A minibinder against the lichenan-specific phosphotransferase enzyme IIA component

The surface that the binder covers on the lichenan-specific phosphotransferase enzyme IIA component is mostly helical, with a loop along one edge, and it mixes hydrophobic side chains with polar and charged ones. The 83-residue minibinder meets it through its second and third helices and its C-terminal end. Every structure and every effect on binding described here is computed rather than measured.

Target sequence: MMTTAEQIPFQLILNSGNARSFAMEALQFAKQGKMAEADEAMAKAKEAINEAHHFQTELIQSEARGEKTEISVLLIHAQDHLMNAITVKELAAEFIDLYKKLEAKGE

Starting binder sequence: SREFERVIRQAEDFIADLKQRAREAAAAGPGLDSRELTAFLREFVELAKKILAKLEKARAAGDEKGGEEGRRELNRAMNAVSW

Each variant is made from the best design so far and compared with it. Residues belong to the binder unless identified as the target's.

The first swap, A39S, adds a hydroxyl to a helix 2 alanine that rests against target E6. With it introduced, predicted affinity holds about steady. The variant cannot be placed reliably on the target, so what the serine touches is unknown, and alanine stays.

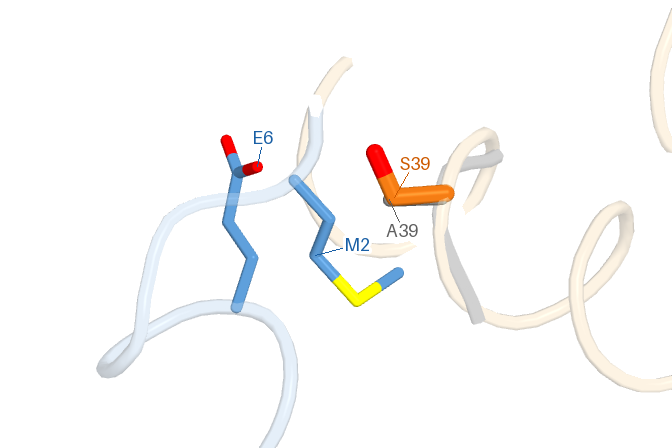
A39S beside target M2 and E6, with the old side chain in gray, the new one in orange and target residues in blue. In every panel, a dashed line is a polar contact in that particular model; only those that persist from model to model count as bonds in the text.

F44I replaces a helix 2 ring that lies against target F10 and L14. As a result, computed affinity decreases. The binding geometry is uncertain, but isoleucine may lack the reach and flat face to cover these hydrophobic residues.

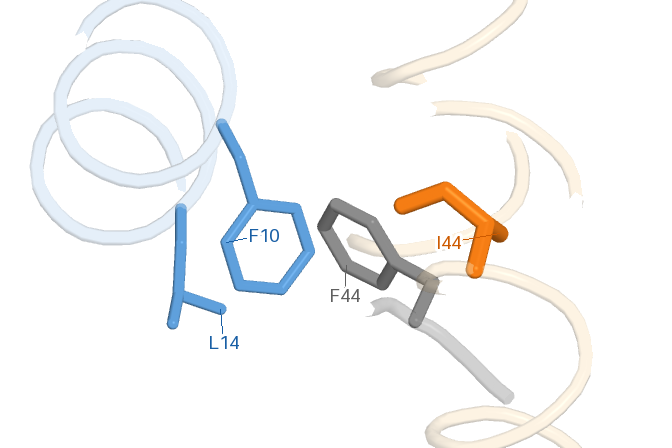
F44I with target F10 and L14.

W83Q puts a polar amide in place of the terminal tryptophan, which contacts target H77. Versus the starting design, this variant is predicted to be the weaker binder. No dependable arrangement emerges, although losing the contact between the two rings is a plausible cause.

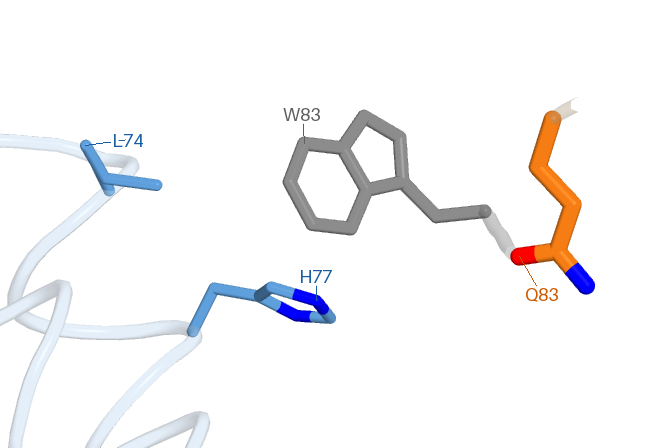
W83Q, laid onto the earlier design's pose, with target L74 and H77.

F40V shrinks a helix 2 residue that touches target P9, F10, I13 and L74. Modelling suggests far better binding. Valine keeps target P9, F10 and L74, while F44 and W83 take over the contact with target I13. Meanwhile E36 loses target P9 and L74, and R76 loses target N18. The phenyl ring may have been too bulky here, with valine letting the binder settle more comfortably. F40V is carried forward.

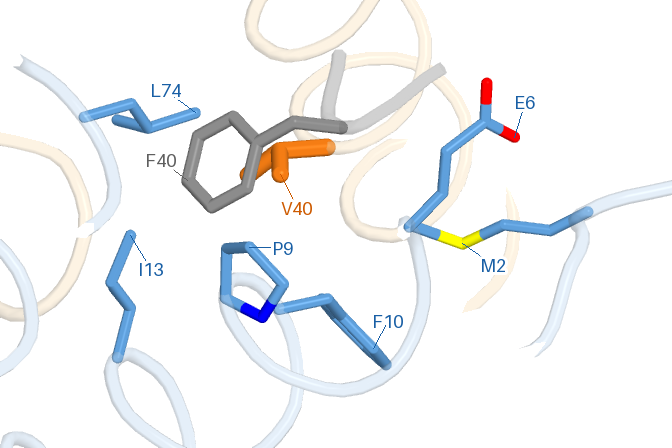
F40V among target P9, F10, I13 and L74.

L32P, E36N, L37R and R76E come together. On helix 2, L32 contacts target E70 and S72, E36 hydrogen-bonds to target S72, and L37 grazes target L74. On helix 3, R76 lies along target S21 and F22 and forms a salt bridge with target E25. With these swaps introduced, predicted affinity falls sharply, and the binder's position becomes uncertain. Proline could disturb the helix and glutamate could repel target E25, but neither effect is isolated.

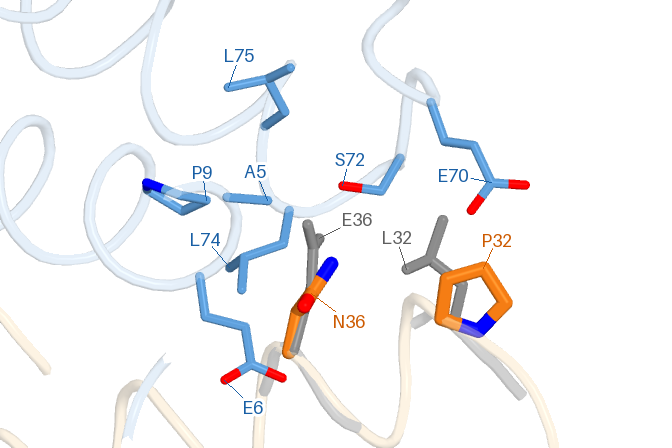
E36N and L32P, laid onto the earlier design's pose, near target P9, E70, S72 and L74.

R76V alone removes the arginine that meets target S21, F22 and E25. Computed affinity roughly holds. Valine touches target G17 and N18, R72 forms hydrogen bonds to target N18 and S21, and L47 reaches target L14. However, F44 loses target I13 and L14, and W83 loses target I13. The gains and losses may cancel, and the swap is not kept.

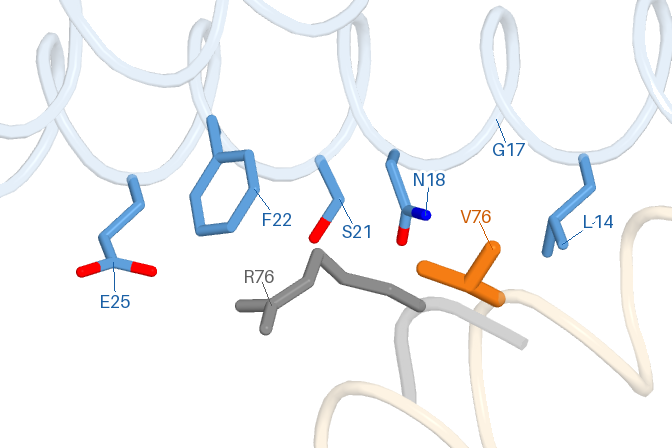
R76V with target G17, N18, S21, F22 and E25.

L32M, E36R, L37F and N79E alter the residues facing target E70, S72 and L74, along with a helix 3 asparagine that brushes target S21. Versus the best design so far, this variant is expected to be much the weaker binder. Its placement is unresolved. Larger side chains may crowd the target's loop, though no single swap can be blamed.

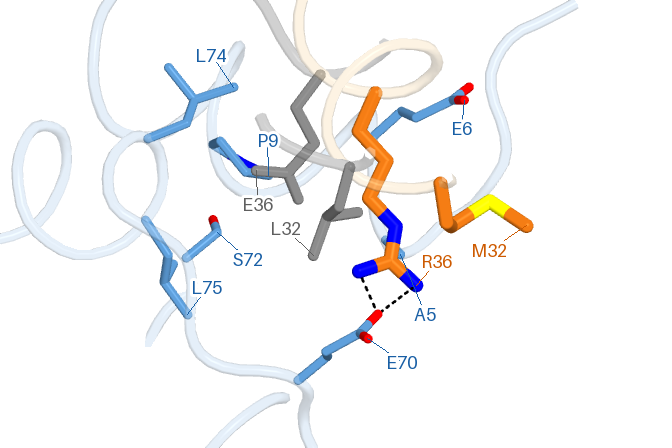
E36R and L32M near target E6, E70, S72 and L74.

R72Y changes a helix 3 arginine that only skims target E25 and F29. The calculation suggests essentially unchanged binding. Tyrosine rests against target E25, perhaps making up for the lost positive charge, and arginine is retained.

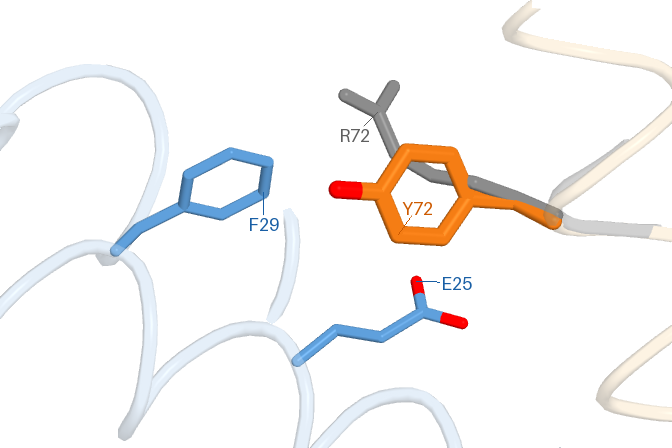
R72Y with target E25 and F29.

The next variant combines D33W, V40Y, N79T and A80F. On helix 2, D33 hydrogen-bonds to the backbone of target V73, and V40 sits against target P9, F10 and L74. On helix 3, N79 lightly touches target S21, as A80 does target I13, G17 and H81. With these swaps introduced, predicted affinity drops steeply, and no reliable complex emerges. Tyrosine may restore the crowding suspected for F40, although the other new rings could also obstruct the fit.

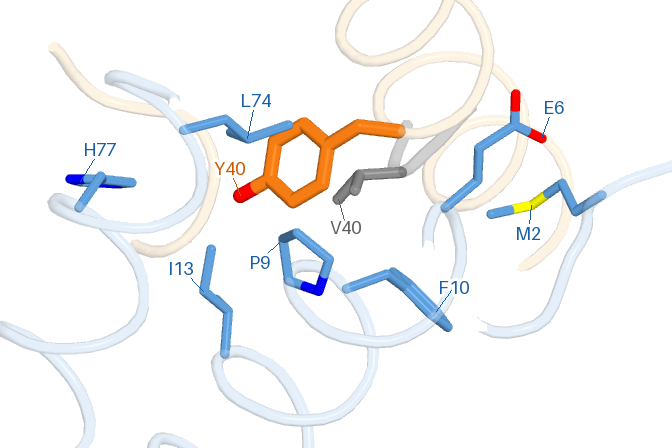
V40Y among target P9, F10, I13 and L74.

E36L, V40M, E43I and R76Y change the residues facing target S72, L74 and E25, as well as helix 2 residue E43, which leans on target M2 and F10. As a result, computed affinity decreases greatly. With the geometry in doubt, the contacts cannot say which swap is responsible.

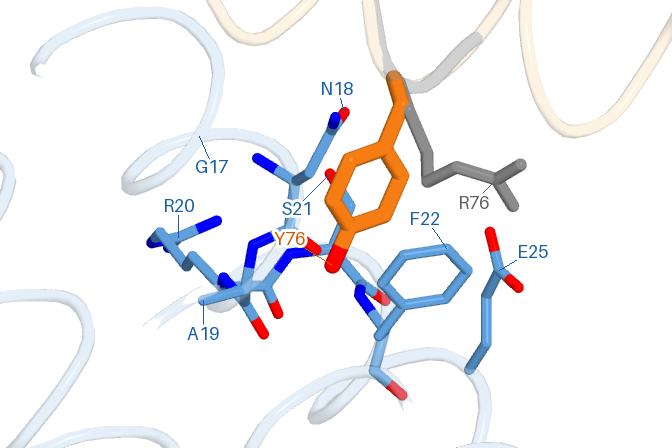
R76Y, laid onto the earlier design's pose, near target N18, S21, F22 and E25.

W83Q returns in the design carrying V40, where the tryptophan touches target I13 as well as H77. Versus that design, the variant is predicted to bind far more weakly. Its placement is again uncertain, but the loss in both backgrounds suggests that the broad indole ring provides an anchor that glutamine cannot.

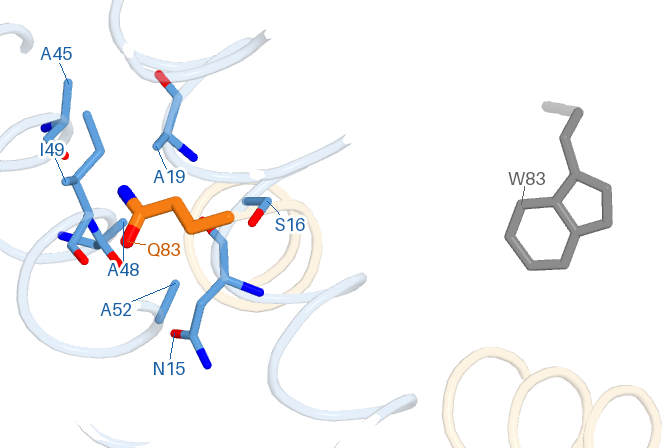
W83Q, laid onto the earlier design's pose, with target N15, S16, A19, A45, A48, I49 and A52.

R76N puts a short, neutral amide in place of the arginine that spans target S21, F22 and E25. Modelling suggests poorer binding. Asparagine touches target G17, N18 and S21 and hydrogen-bonds to both the side chain and backbone of target N18. Valine also gives up the salt bridge, so that loss alone is an incomplete explanation. These hydrogen bonds may scarcely repay the cost of shedding water, and the neighbouring gains seen with valine are absent.

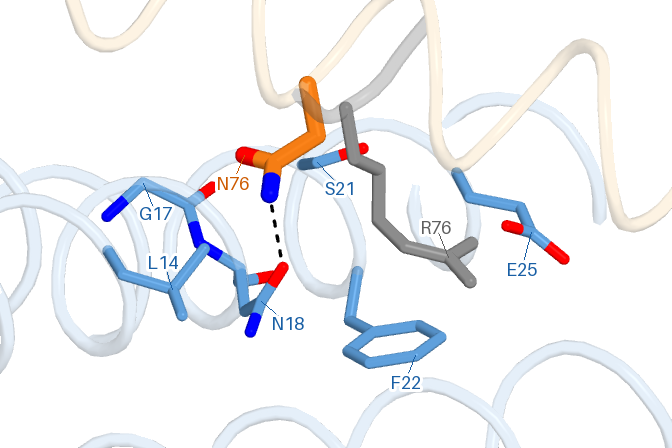
R76N with target G17, N18, S21, F22 and E25.

E43Y places a ring where glutamate meets target M2 and F10. With it introduced, predicted affinity falls. Tyrosine keeps both partners and adds target Q7, so the contacts do not explain the decline.

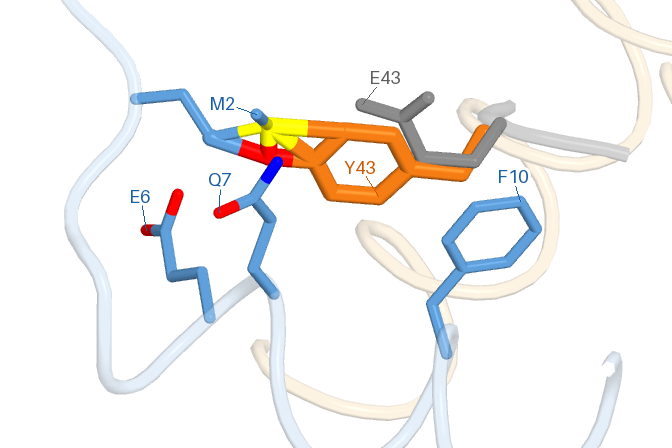
E43Y with target M2, E6, Q7 and F10.

A39Y, V40M, L47W and R76L are tried together. A39 contacts target E6, V40 fits against target P9, F10 and L74, L47 on helix 2 grazes target L14, and R76 pairs with target E25. As a result of the swaps, computed affinity decreases sharply. The variant has no well-defined position, possibly because the added bulk along helix 2 holds it off the surface.

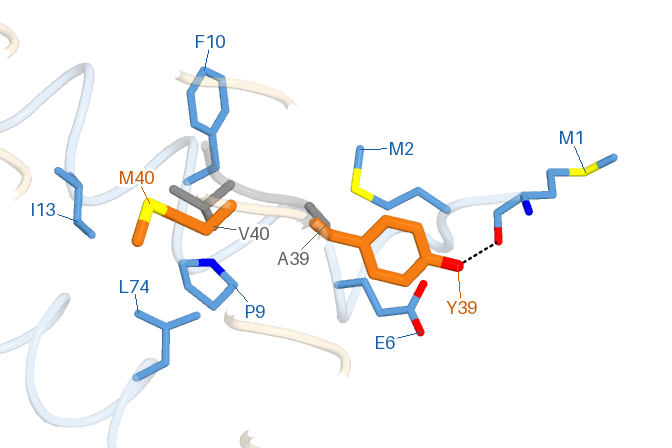
V40M and A39Y near target E6, P9, F10 and L74.

E43L comes with K57R on helix 2 and G67L and V81T on helix 3. Of the old residues, only E43 consistently touches the target, at M2 and F10. Versus the best design so far, this variant is predicted to be about as good a binder. Leucine keeps the same partners, while V40 loses target P9. An acid therefore seems dispensable at position 43. The variant is not carried forward.

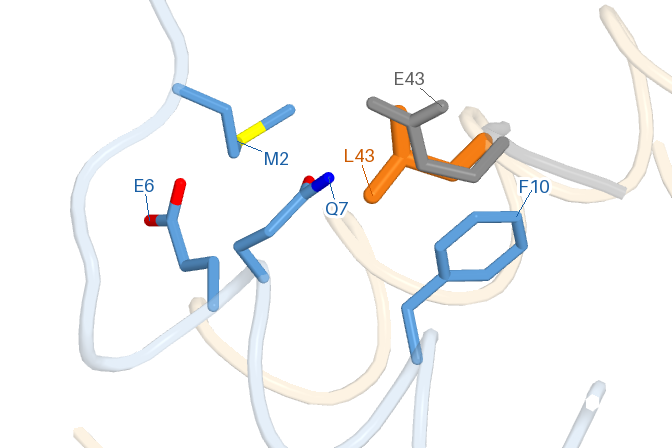
E43L with target M2, E6, Q7 and F10.

E43R changes that same neighbour of target M2 and F10, this time with G67L, G70L and A77K, at helix 3 positions that make no lasting target contact. The calculation suggests better binding. R43 retains target M2 and F10, while K77 reaches target L14 and hydrogen-bonds to target N18. L47 also gains target F10, and R72 gains target F29. Lysine's hydrocarbon stem and charged tip plausibly suit a leucine beside an asparagine, and replacing glycines may steady the helix, but the credit cannot be divided. All four swaps are carried forward.

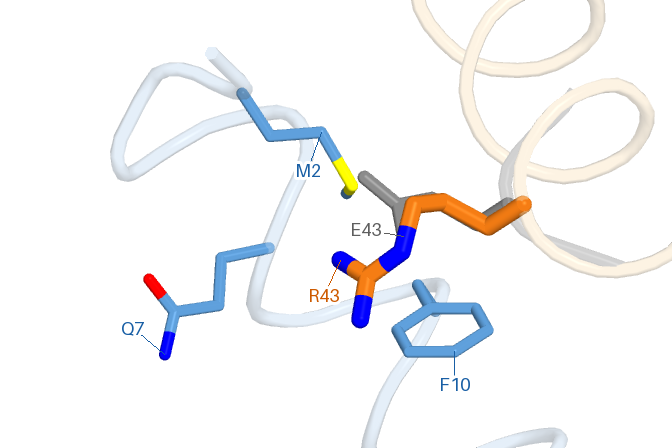
E43R with target M2, Q7 and F10.

R72Q shortens and neutralizes the arginine that now lies against target E25 and F29. With it introduced, predicted affinity falls. Glutamine only brushes target E25, and K77 loses its hydrogen bond to target N18. Since tyrosine is tolerated in the earlier background, size may matter more than charge here.

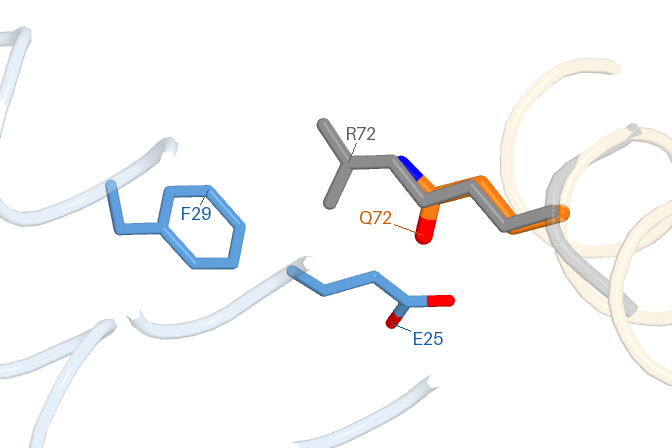
R72Q with target E25 and F29.

E36V replaces a glutamate that touches target E6 and hydrogen-bonds to target S72. As a result, computed affinity increases greatly. Valine nestles among target E6, P9, S72 and L74, and D33 gains packing against target V73. Covering nonpolar surface and removing a negative charge beside target E6 probably outweigh the lost hydrogen bond. E36V is carried forward.

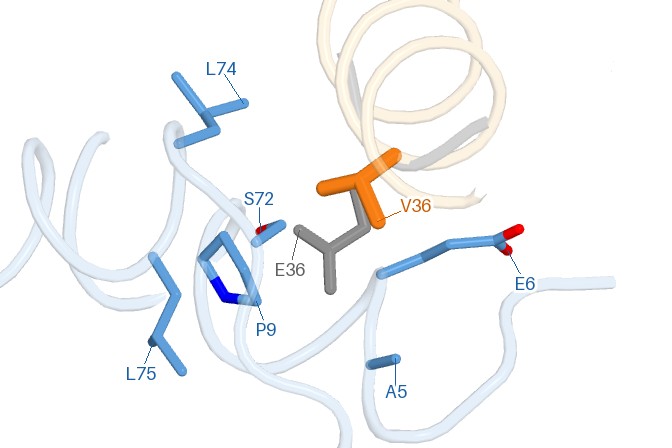
E36V among target E6, P9, S72 and L74.

L32E puts an acid where leucine rests on target E70 and S72. Versus the best design so far, this variant is expected to be the weaker binder. Glutamate only grazes target A5, D33 loses its hydrogen bond and packing with target V73, and V36 loses target P9, although the backbone of A80 gains a hydrogen bond to target H81. Repulsion from target E70 may loosen this end of helix 2, and leucine stays.

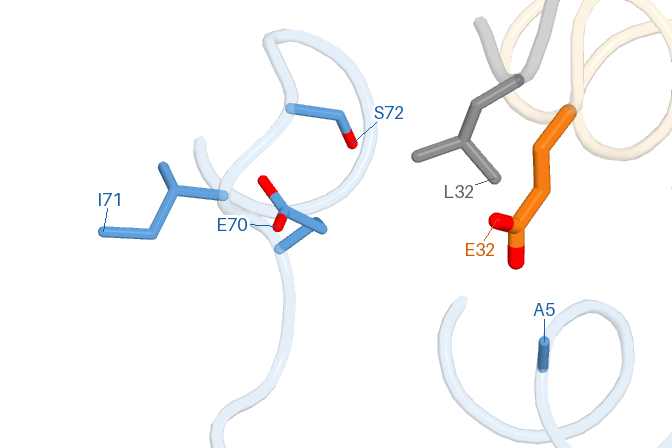
L32E with target A5, E70, I71 and S72.

The best design overall carries E36V, F40V, E43R, G67L, G70L and A77K. It is predicted to bind far better than the starting design, and its interface is modelled with confidence.

Final binder sequence: SREFERVIRQAEDFIADLKQRAREAAAAGPGLDSRVLTAVLRRFVELAKKILAKLEKARAAGDEKGLEELRRELNRKMNAVSW

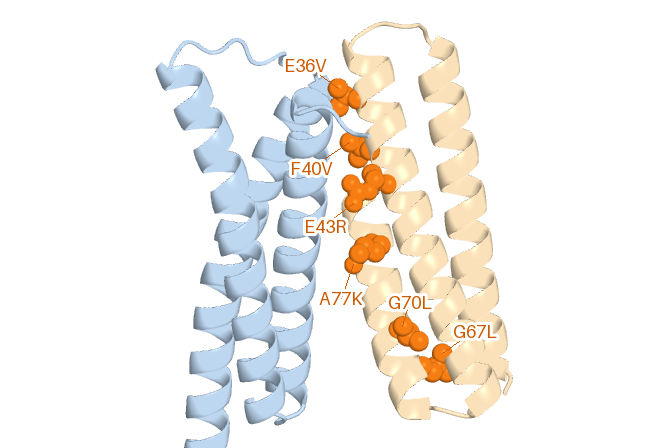
The whole final complex, with the target in pale blue, the binder in pale orange and the side chains that differ from the start as orange spheres.

Against this target, the predictions favor compact hydrophobic side chains at binder positions 36 and 40, where single swaps to valine give the largest gains on the patch around target P9, F10 and L74. They favor aromatic rings at 44, over target F10, I13 and L14, and at 83, against target I13, L74 and H77. Along the target's loop, the preferred design keeps L32 on target E70 and S72, R35 in a salt bridge with target E70, and D33 bonded to the backbone of nearby target V73.

Long basic side chains appear to suit the rest of the site, with R72 and R76 near target E25, K77 at target L14 and N18, and R43 on target M2 and F10. The support for R43 and K77 comes only from a combined variant, and tyrosine at 72 or valine at 76 is tolerated in an earlier design. The predictions disfavor glutamate at 32 and 36 beside the target's own acids, rings at 40, tyrosine at 43, glutamine at 72, asparagine at 76, and the loss of the ring at 44 or 83. They also argue against replacing several contacting residues at once with bulkier or differently charged ones.